An aspartate in a loop of the bacterial ATP synthase epsilon chain places a negative charge beside a set of leucine-bearing strands. This mixed surface is the target site for the series of nanobody mutants compared here. All structures are computer models of the nanobody with its target, and all outcomes are predictions drawn from them, not measurements.

Target sequence: MANTFHCSVVTPERAVLETDATLVVFPAWDGEVGIMRGRAPLLTRMGIGLLRVKAEGGETLALYVDGGFAQMVDDKLTILTEQAKDPADLDPEEAQRLLAEAREMKATDPRAFQLRQAALERARVQRRLTSQ

Starting nanobody: EVQLVESGGGLVQPGGSLRLSCAASGFTMYLSSMSWVRQAPGKGLEWIGRISFLGGPYYNPSLKSLVTISRDNSKNTLYLQMNSLRAEDTATYYCARESISFQDGSPEMDIWGQGTTVTVSS

Computed backbone of the complex, before any changes:
Amino acid sequence: MANTFHCSVVTPERAVLETDATLVVFPAWDGEVGIMRGRAPLLTRMGIGLLRVKAEGGETLALYVDGGFAQMVDDKLTILTEQAKDPADLDPEEAQRLLAEAREMKATDPRAFQLRQAALERARVQRRLTSQ
Amino acid sequence: EVQLVESGGGLVQPGGSLRLSCAASGFTMYLSSMSWVRQAPGKGLEWIGRISFLGGPYYNPSLKSLVTISRDNSKNTLYLQMNSLRAEDTATYYCARESISFQDGSPEMDIWGQGTTVTVSS
């Protein structure tokens, strides 16, 4: 008996992935969230990191995602994100540049501090994913 | 059952070209990340390159000028085009399906073909 739900990953430009899946794990702001068939309804903001999908046929996929949100309702998972990339497309030199830039950001008020921490997190995630 | 079968190996002269095929059955190759790997006699495994549904192809920098990876989704088949072959390219060539660990997202290779042998000889 199939234990699947539909998974759709969409960017502003296109639907990147449409498949039936048995498991999806995505980054949230406070950890990772796992989705299986029969999960209670969920709407949450995504963090930065790897979205991992186990497709119905046993294929496994990993996508770099950078924010957006995830909705699970009626066994349909919809991921809306600004970008979805193959982790191998991440550039280690760009990750290093982003880290240097984030470290130089000023944090003169709570909003500026949050912007710097998000920039640091993005750069650190990309650096981790581009190291072998 | 999930299976990978390489073909297209054989004897080729130095400077020649050869295209290897990797036929997949039991899964949708388009949704998978796939790699080519070779092993020369008496040597360890050498990664050639990979392709995924979102990106690629990506190549071992030492081989990038010599190889091209492509696939044909309608035939569920992965290809390795090799050009300007030299004696040191003599090896058994494998295709492999990549998987990921769901604990940390690290890549693995979970399904391998039996390999096809390429001999580059004068």

Numbering is sequential along each chain and follows no antibody scheme. In the starting model, the loop aspartate, target D86, forms a salt bridge with binder R50 and a hydrogen bond with binder S52. Their CDR2 neighbours F53 and L54 lie against target L63. CDR1 meets target E59, while CDR3 lays I100 and F102 on the strands.

## Mutant 1: Y30R and Y58K

With Y30R and Y58K, the nanobody outperforms the starting design in silico. Binder Y30 has no stable partner, whereas R30 hydrogen-bonds to the backbone of target E18. Binder Y58 rests against target A88 and D89 and hydrogen-bonds to the latter; K58 forms a salt bridge with D89 and bonds to its backbone. Binder R50 now reaches D89 too, and binder S33 bonds to target D86.

Positive charge plausibly suits this acidic patch, but the effects of the two substitutions cannot be separated. Both are carried forward.

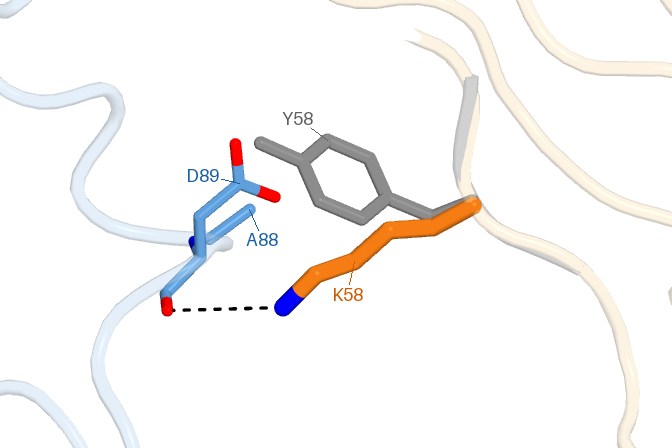
Y58K beside target A88 and D89, with the old binder laid onto the new pose, the old side chain in gray, the new one in orange and target residues in blue. Throughout, dashed lines are the polar contacts of just the one model drawn; some don't hold up in repeat predictions, and the text doesn't count them.

## Mutant 2: L54R and D104R

Combining L54R with D104R brings a large predicted loss against the best design so far. Beforehand, binder L54 contacts target L63, K85 and D86 and bonds through its backbone to target R14, while binder D104 only grazes target L50 and R52. The mutant cannot be placed reliably, so its contacts are unknown. Each arginine would sit near a target leucine and positive target residues, which may be unfavourable at either position. Neither is kept.

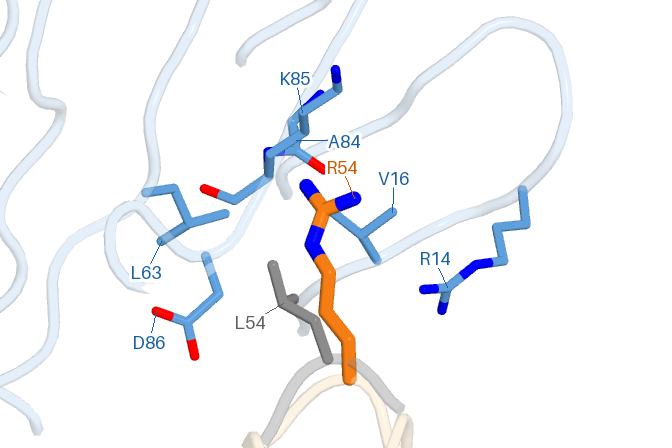
L54R, with the mutant laid onto the earlier design's pose, among target R14, V16, L63, A84, K85 and D86.

## Mutant 3: M29F

M29F leaves predicted binding essentially unchanged. Neither side chain at this CDR1 position engages the target consistently, which probably explains the indifference. Elsewhere, binder K58 gains a hydrogen bond to the backbone of target A88, and binder L31 loses contact with target E59. The best design so far stands.

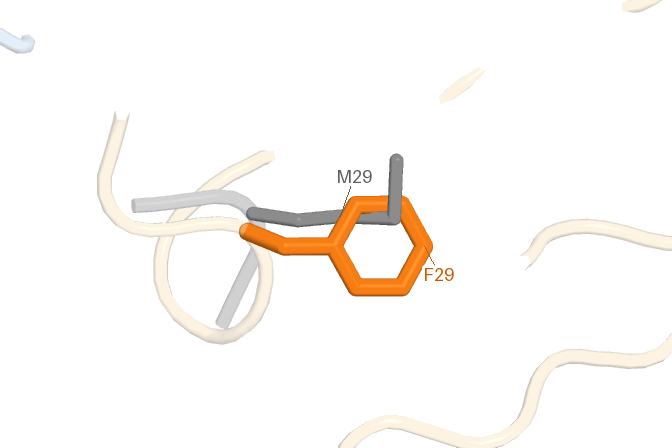
M29F, with no target residue near enough to be drawn.

## Mutant 4: L54H

The L54H mutant is a poorer predicted binder. Histidine touches target V16 and L63 and hydrogen-bonds to the backbone of target A84, but gives up leucine's packing against target K85 and D86 and the backbone bond to target R14. The links from binder S33 to target D86 and from binder R50 to target D89 also disappear. A polar ring seems less suited than leucine to this partly nonpolar patch, and L54 stays.

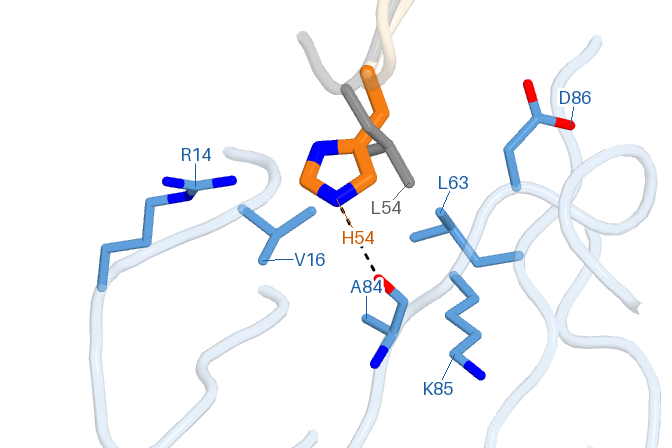
L54H among target R14, V16, L63, A84, K85 and D86.

## Mutant 5: S99G and F102G

When S99G and F102G are made together, the modelled interaction gets weaker. Binder S99 hydrogen-bonds to target T60, and binder F102 spreads over target L23, V25, R52, V53, K54 and T60, with a backbone bond to R52. Neither glycine holds a lasting contact, and binder I100 loses its backbone bond to target T60. Lost packing, lost hydrogen bonds and a more flexible CDR3 could all contribute. The pair is discarded.

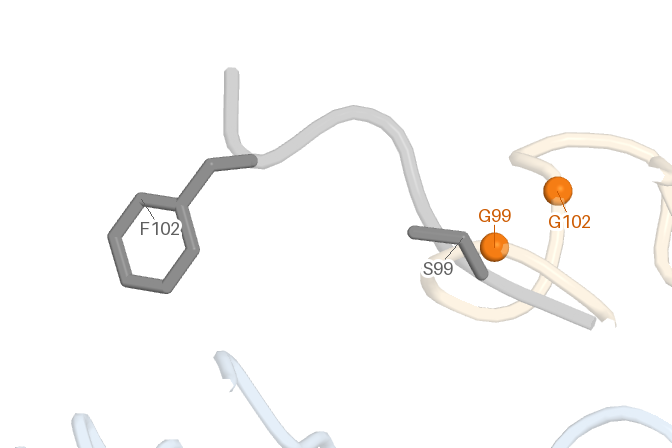
F102G and S99G, with the old binder laid onto the new pose and no target residue close enough to draw.

## Mutant 6: M29F and S32Y

Pairing M29F with S32Y yields a predicted gain. Binder S32 scarcely reaches target E59, but the larger Y32 packs against it, while position 29 remains without a steady partner. Binder T28 trades its backbone bond to target E59 for another hydrogen bond to that residue, and binder F27 and S99 lose their respective links to target E59 and T60.

Since M29F alone makes little difference, the tyrosine is the likely source of the gain. Both substitutions enter the best design so far.

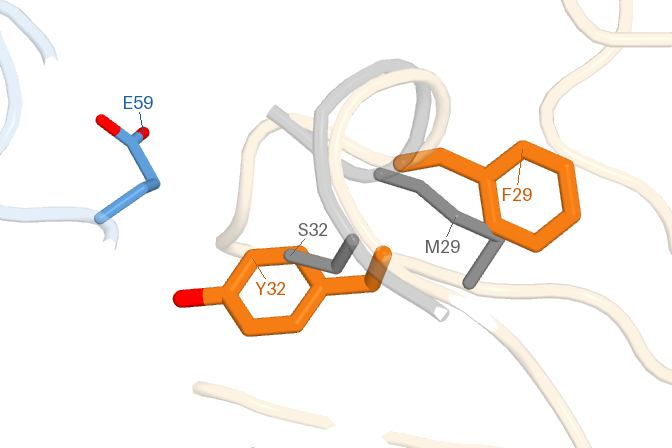
S32Y and M29F, shown with target E59.

## Mutant 7: T28N and R50L

The mutant carrying T28N and R50L underperforms by a wide margin in silico. Binder N28 merely brushes target E59, to which threonine hydrogen-bonds. Leucine at binder position 50 finds no stable contact, forfeiting arginine's salt bridges to target D86 and D89. Leaving these aspartates without that countercharge is a plausible cause, although the paired change does not isolate it. Both substitutions are dropped.

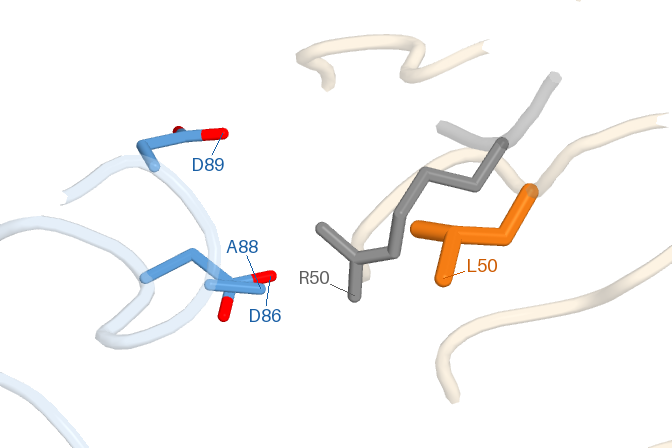
R50L beside target D86, A88 and D89.

## Mutant 8: F102D

With F102D, the modelled interface deteriorates. Aspartate keeps none of the ring's contacts on the target strands, and neighbouring binder Q103 loses a backbone bond to target R52. Although target R52 and K54 are positive, this patch appears to reward nonpolar packing, presumably against their aliphatic stems and the nearby leucine and valines. F102 is retained.

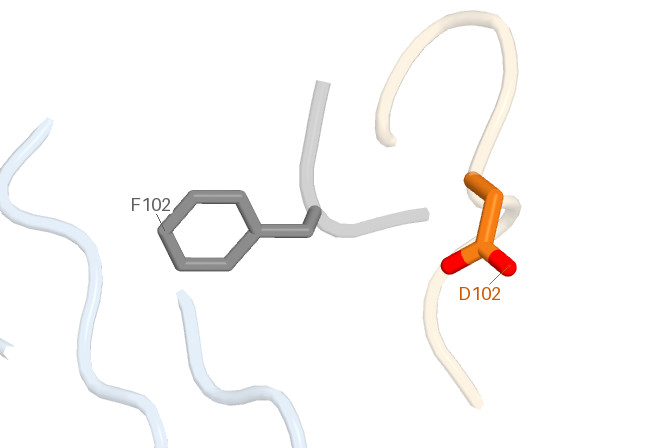
F102D, with the old binder laid onto the new pose and no target residue within drawing range.

## Mutant 9: S52Y

S52Y produces a predicted loss. Tyrosine reaches target K85, D86 and P87 and bonds to the backbone of target A62, but lacks serine's hydrogen bond to D86. Binder S33, R50 and L54 also lose their respective links to target D86, D89 and R14. The bulky ring probably disturbs a polar network that matters more than its added packing, and serine stays.

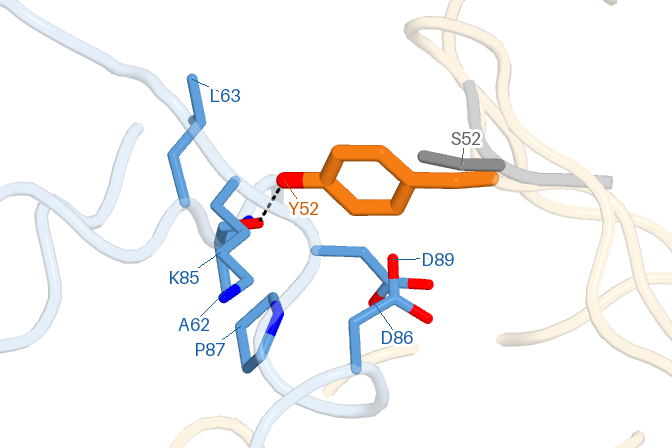
S52Y among target A62, L63, K85, D86, P87 and D89.

## Mutant 10: T28V

In silico, T28V is on a par with the best design so far. Valine resembles threonine in shape but has no hydroxyl, and the hydrogen bond to target E59 gives way to a marginal contact. That bond therefore seems dispensable, which points toward R50L as the cause of the loss in mutant 7 without proving it. T28 is kept.

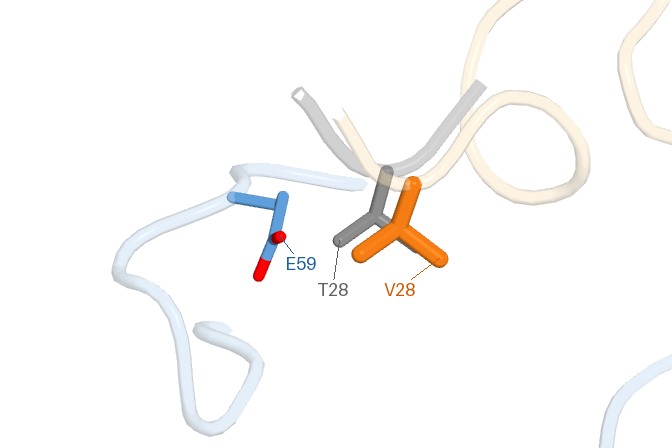
T28V next to target E59.

## Mutant 11: F102M

F102M makes the nanobody a poorer predicted binder. Methionine preserves the backbone bond to target R52 and most of the packing, but misses target V25. Further away, binder R30 and L54 lose their bonds to target E18 and R14, while other contacts form, including a bond from binder S99 to target T60. Hydrophobicity alone is apparently insufficient: a broad, rigid ring may cover this surface better than a flexible chain. Phenylalanine remains.

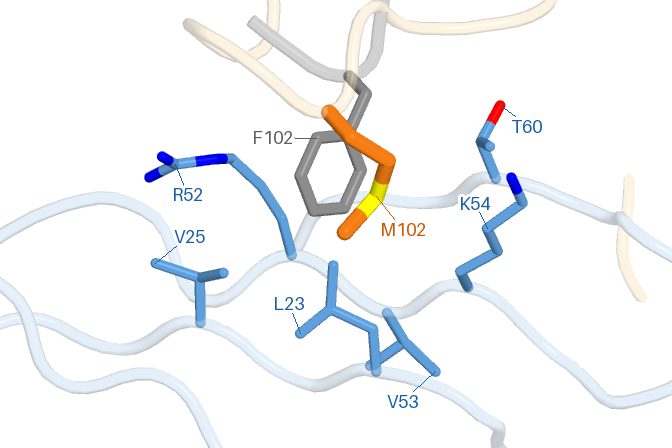
F102M against target L23, V25, R52, V53, K54 and T60.

## Mutant 12: F53W

After F53W, the modelled interaction is about as strong as before. Binder F53 touches target L63, and tryptophan extends to target L17 and L61 as well, while binder R30 loses its bond to the backbone of target E18. These changes may offset each other, though the contacts alone cannot establish that. The substitution is not adopted.

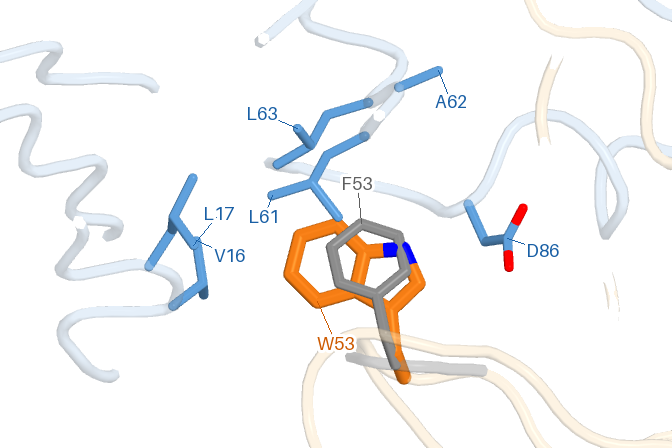
F53W with target V16, L17, L61, A62, L63 and D86.

## Mutant 13: S52R

A large predicted loss follows S52R. Serine sits against target D86 and hydrogen-bonds to it, whereas the mutant has no dependable modelled placement from which to read contacts. Arginine could in principle pair with the aspartate, but together with S52Y this result suggests there is room only for a small side chain. Repulsion from binder R50 might add to the cost. S52 is kept.

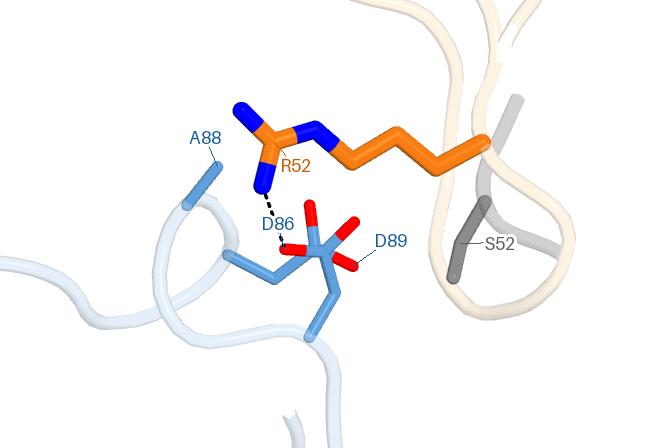
S52R near target D86, A88 and D89.

## Mutant 14: L54F

With L54F, the modelled interface improves. Phenylalanine preserves the backbone bond to target R14 and leucine's packing against target V16, L63, K85 and D86, and adds target A84. Binder R50 also comes to rest on target A88. Given the histidine result, the benefit probably comes from a larger nonpolar surface and not simply from having a ring. F54 is carried forward.

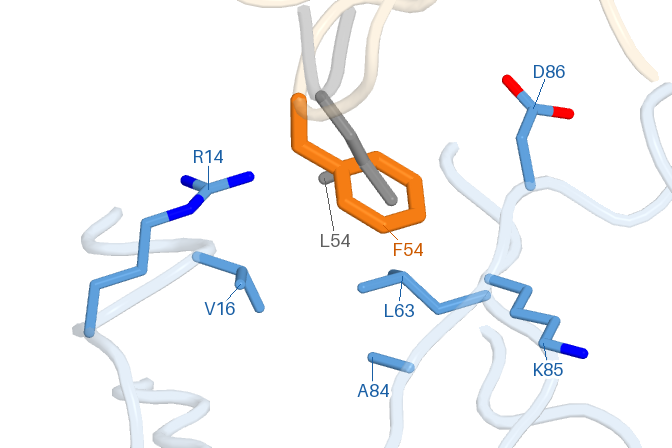
L54F among target R14, V16, L63, A84, K85 and D86.

## Mutant 15: G105I

The G105I mutant is a better predicted binder than the best design so far. Glycine only skims target L50 and A62, whereas isoleucine packs against both and against target P87, although binder R50 loses its contact with target A88. The branched side chain likely covers a hydrophobic patch that glycine leaves open. The substitution is retained.

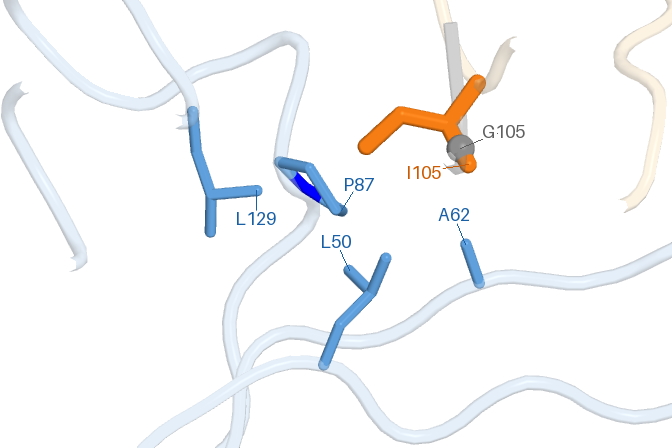
G105I with target L50, A62, P87 and L129.

## What the predictions favour

Mutant 15 is the best design overall. It carries M29F, Y30R, S32Y, L54F, Y58K and G105I, has a confidently modelled interface, and far outperforms the starting nanobody in silico.

Final sequence: EVQLVESGGGLVQPGGSLRLSCAASGFTFRLYSMSWVRQAPGKGLEWIGRISFFGGPKYNPSLKSLVTISRDNSKNTLYLQMNSLRAEDTATYYCARESISFQDISPEMDIWGQGTTVTVSS

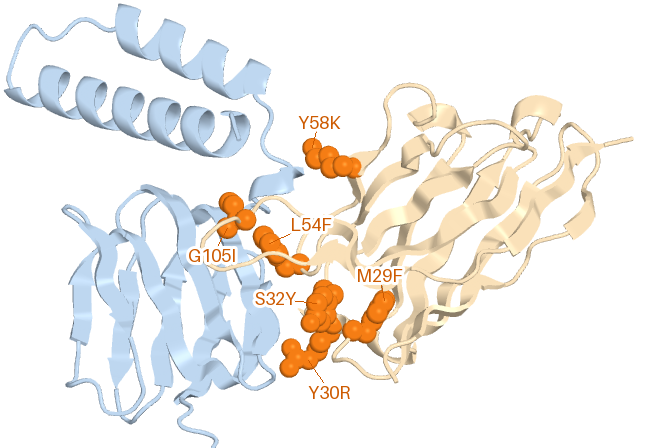
The whole final complex, with the target in pale blue, the binder in pale orange and side chains that differ from the start as orange spheres.

Opposite target D86 and D89, the predictions favour a positive, polar group of binder residues: arginine at 50, a small hydrogen-bonding serine at 52 and lysine at 58. The evidence for positions 50 and 58, as for binder R30 near target E18, comes only from paired substitutions.

Over the strands, they favour nonpolar packing: phenylalanine at binder position 54 against target V16, L63 and A84, phenylalanine at 102 across the patch around target L23 and V25, and isoleucine at 105 against target L50, A62 and P87. Tyrosine at binder position 32 probably helps by covering target E59, while T28V, M29F and F53W individually make little difference.

The changes to avoid, according to these models, are bulky side chains at binder position 52, polar or charged ones at 54, replacement of the ring at 102 with a small, acidic or flexible residue, and probably removal of the positive charge at 50.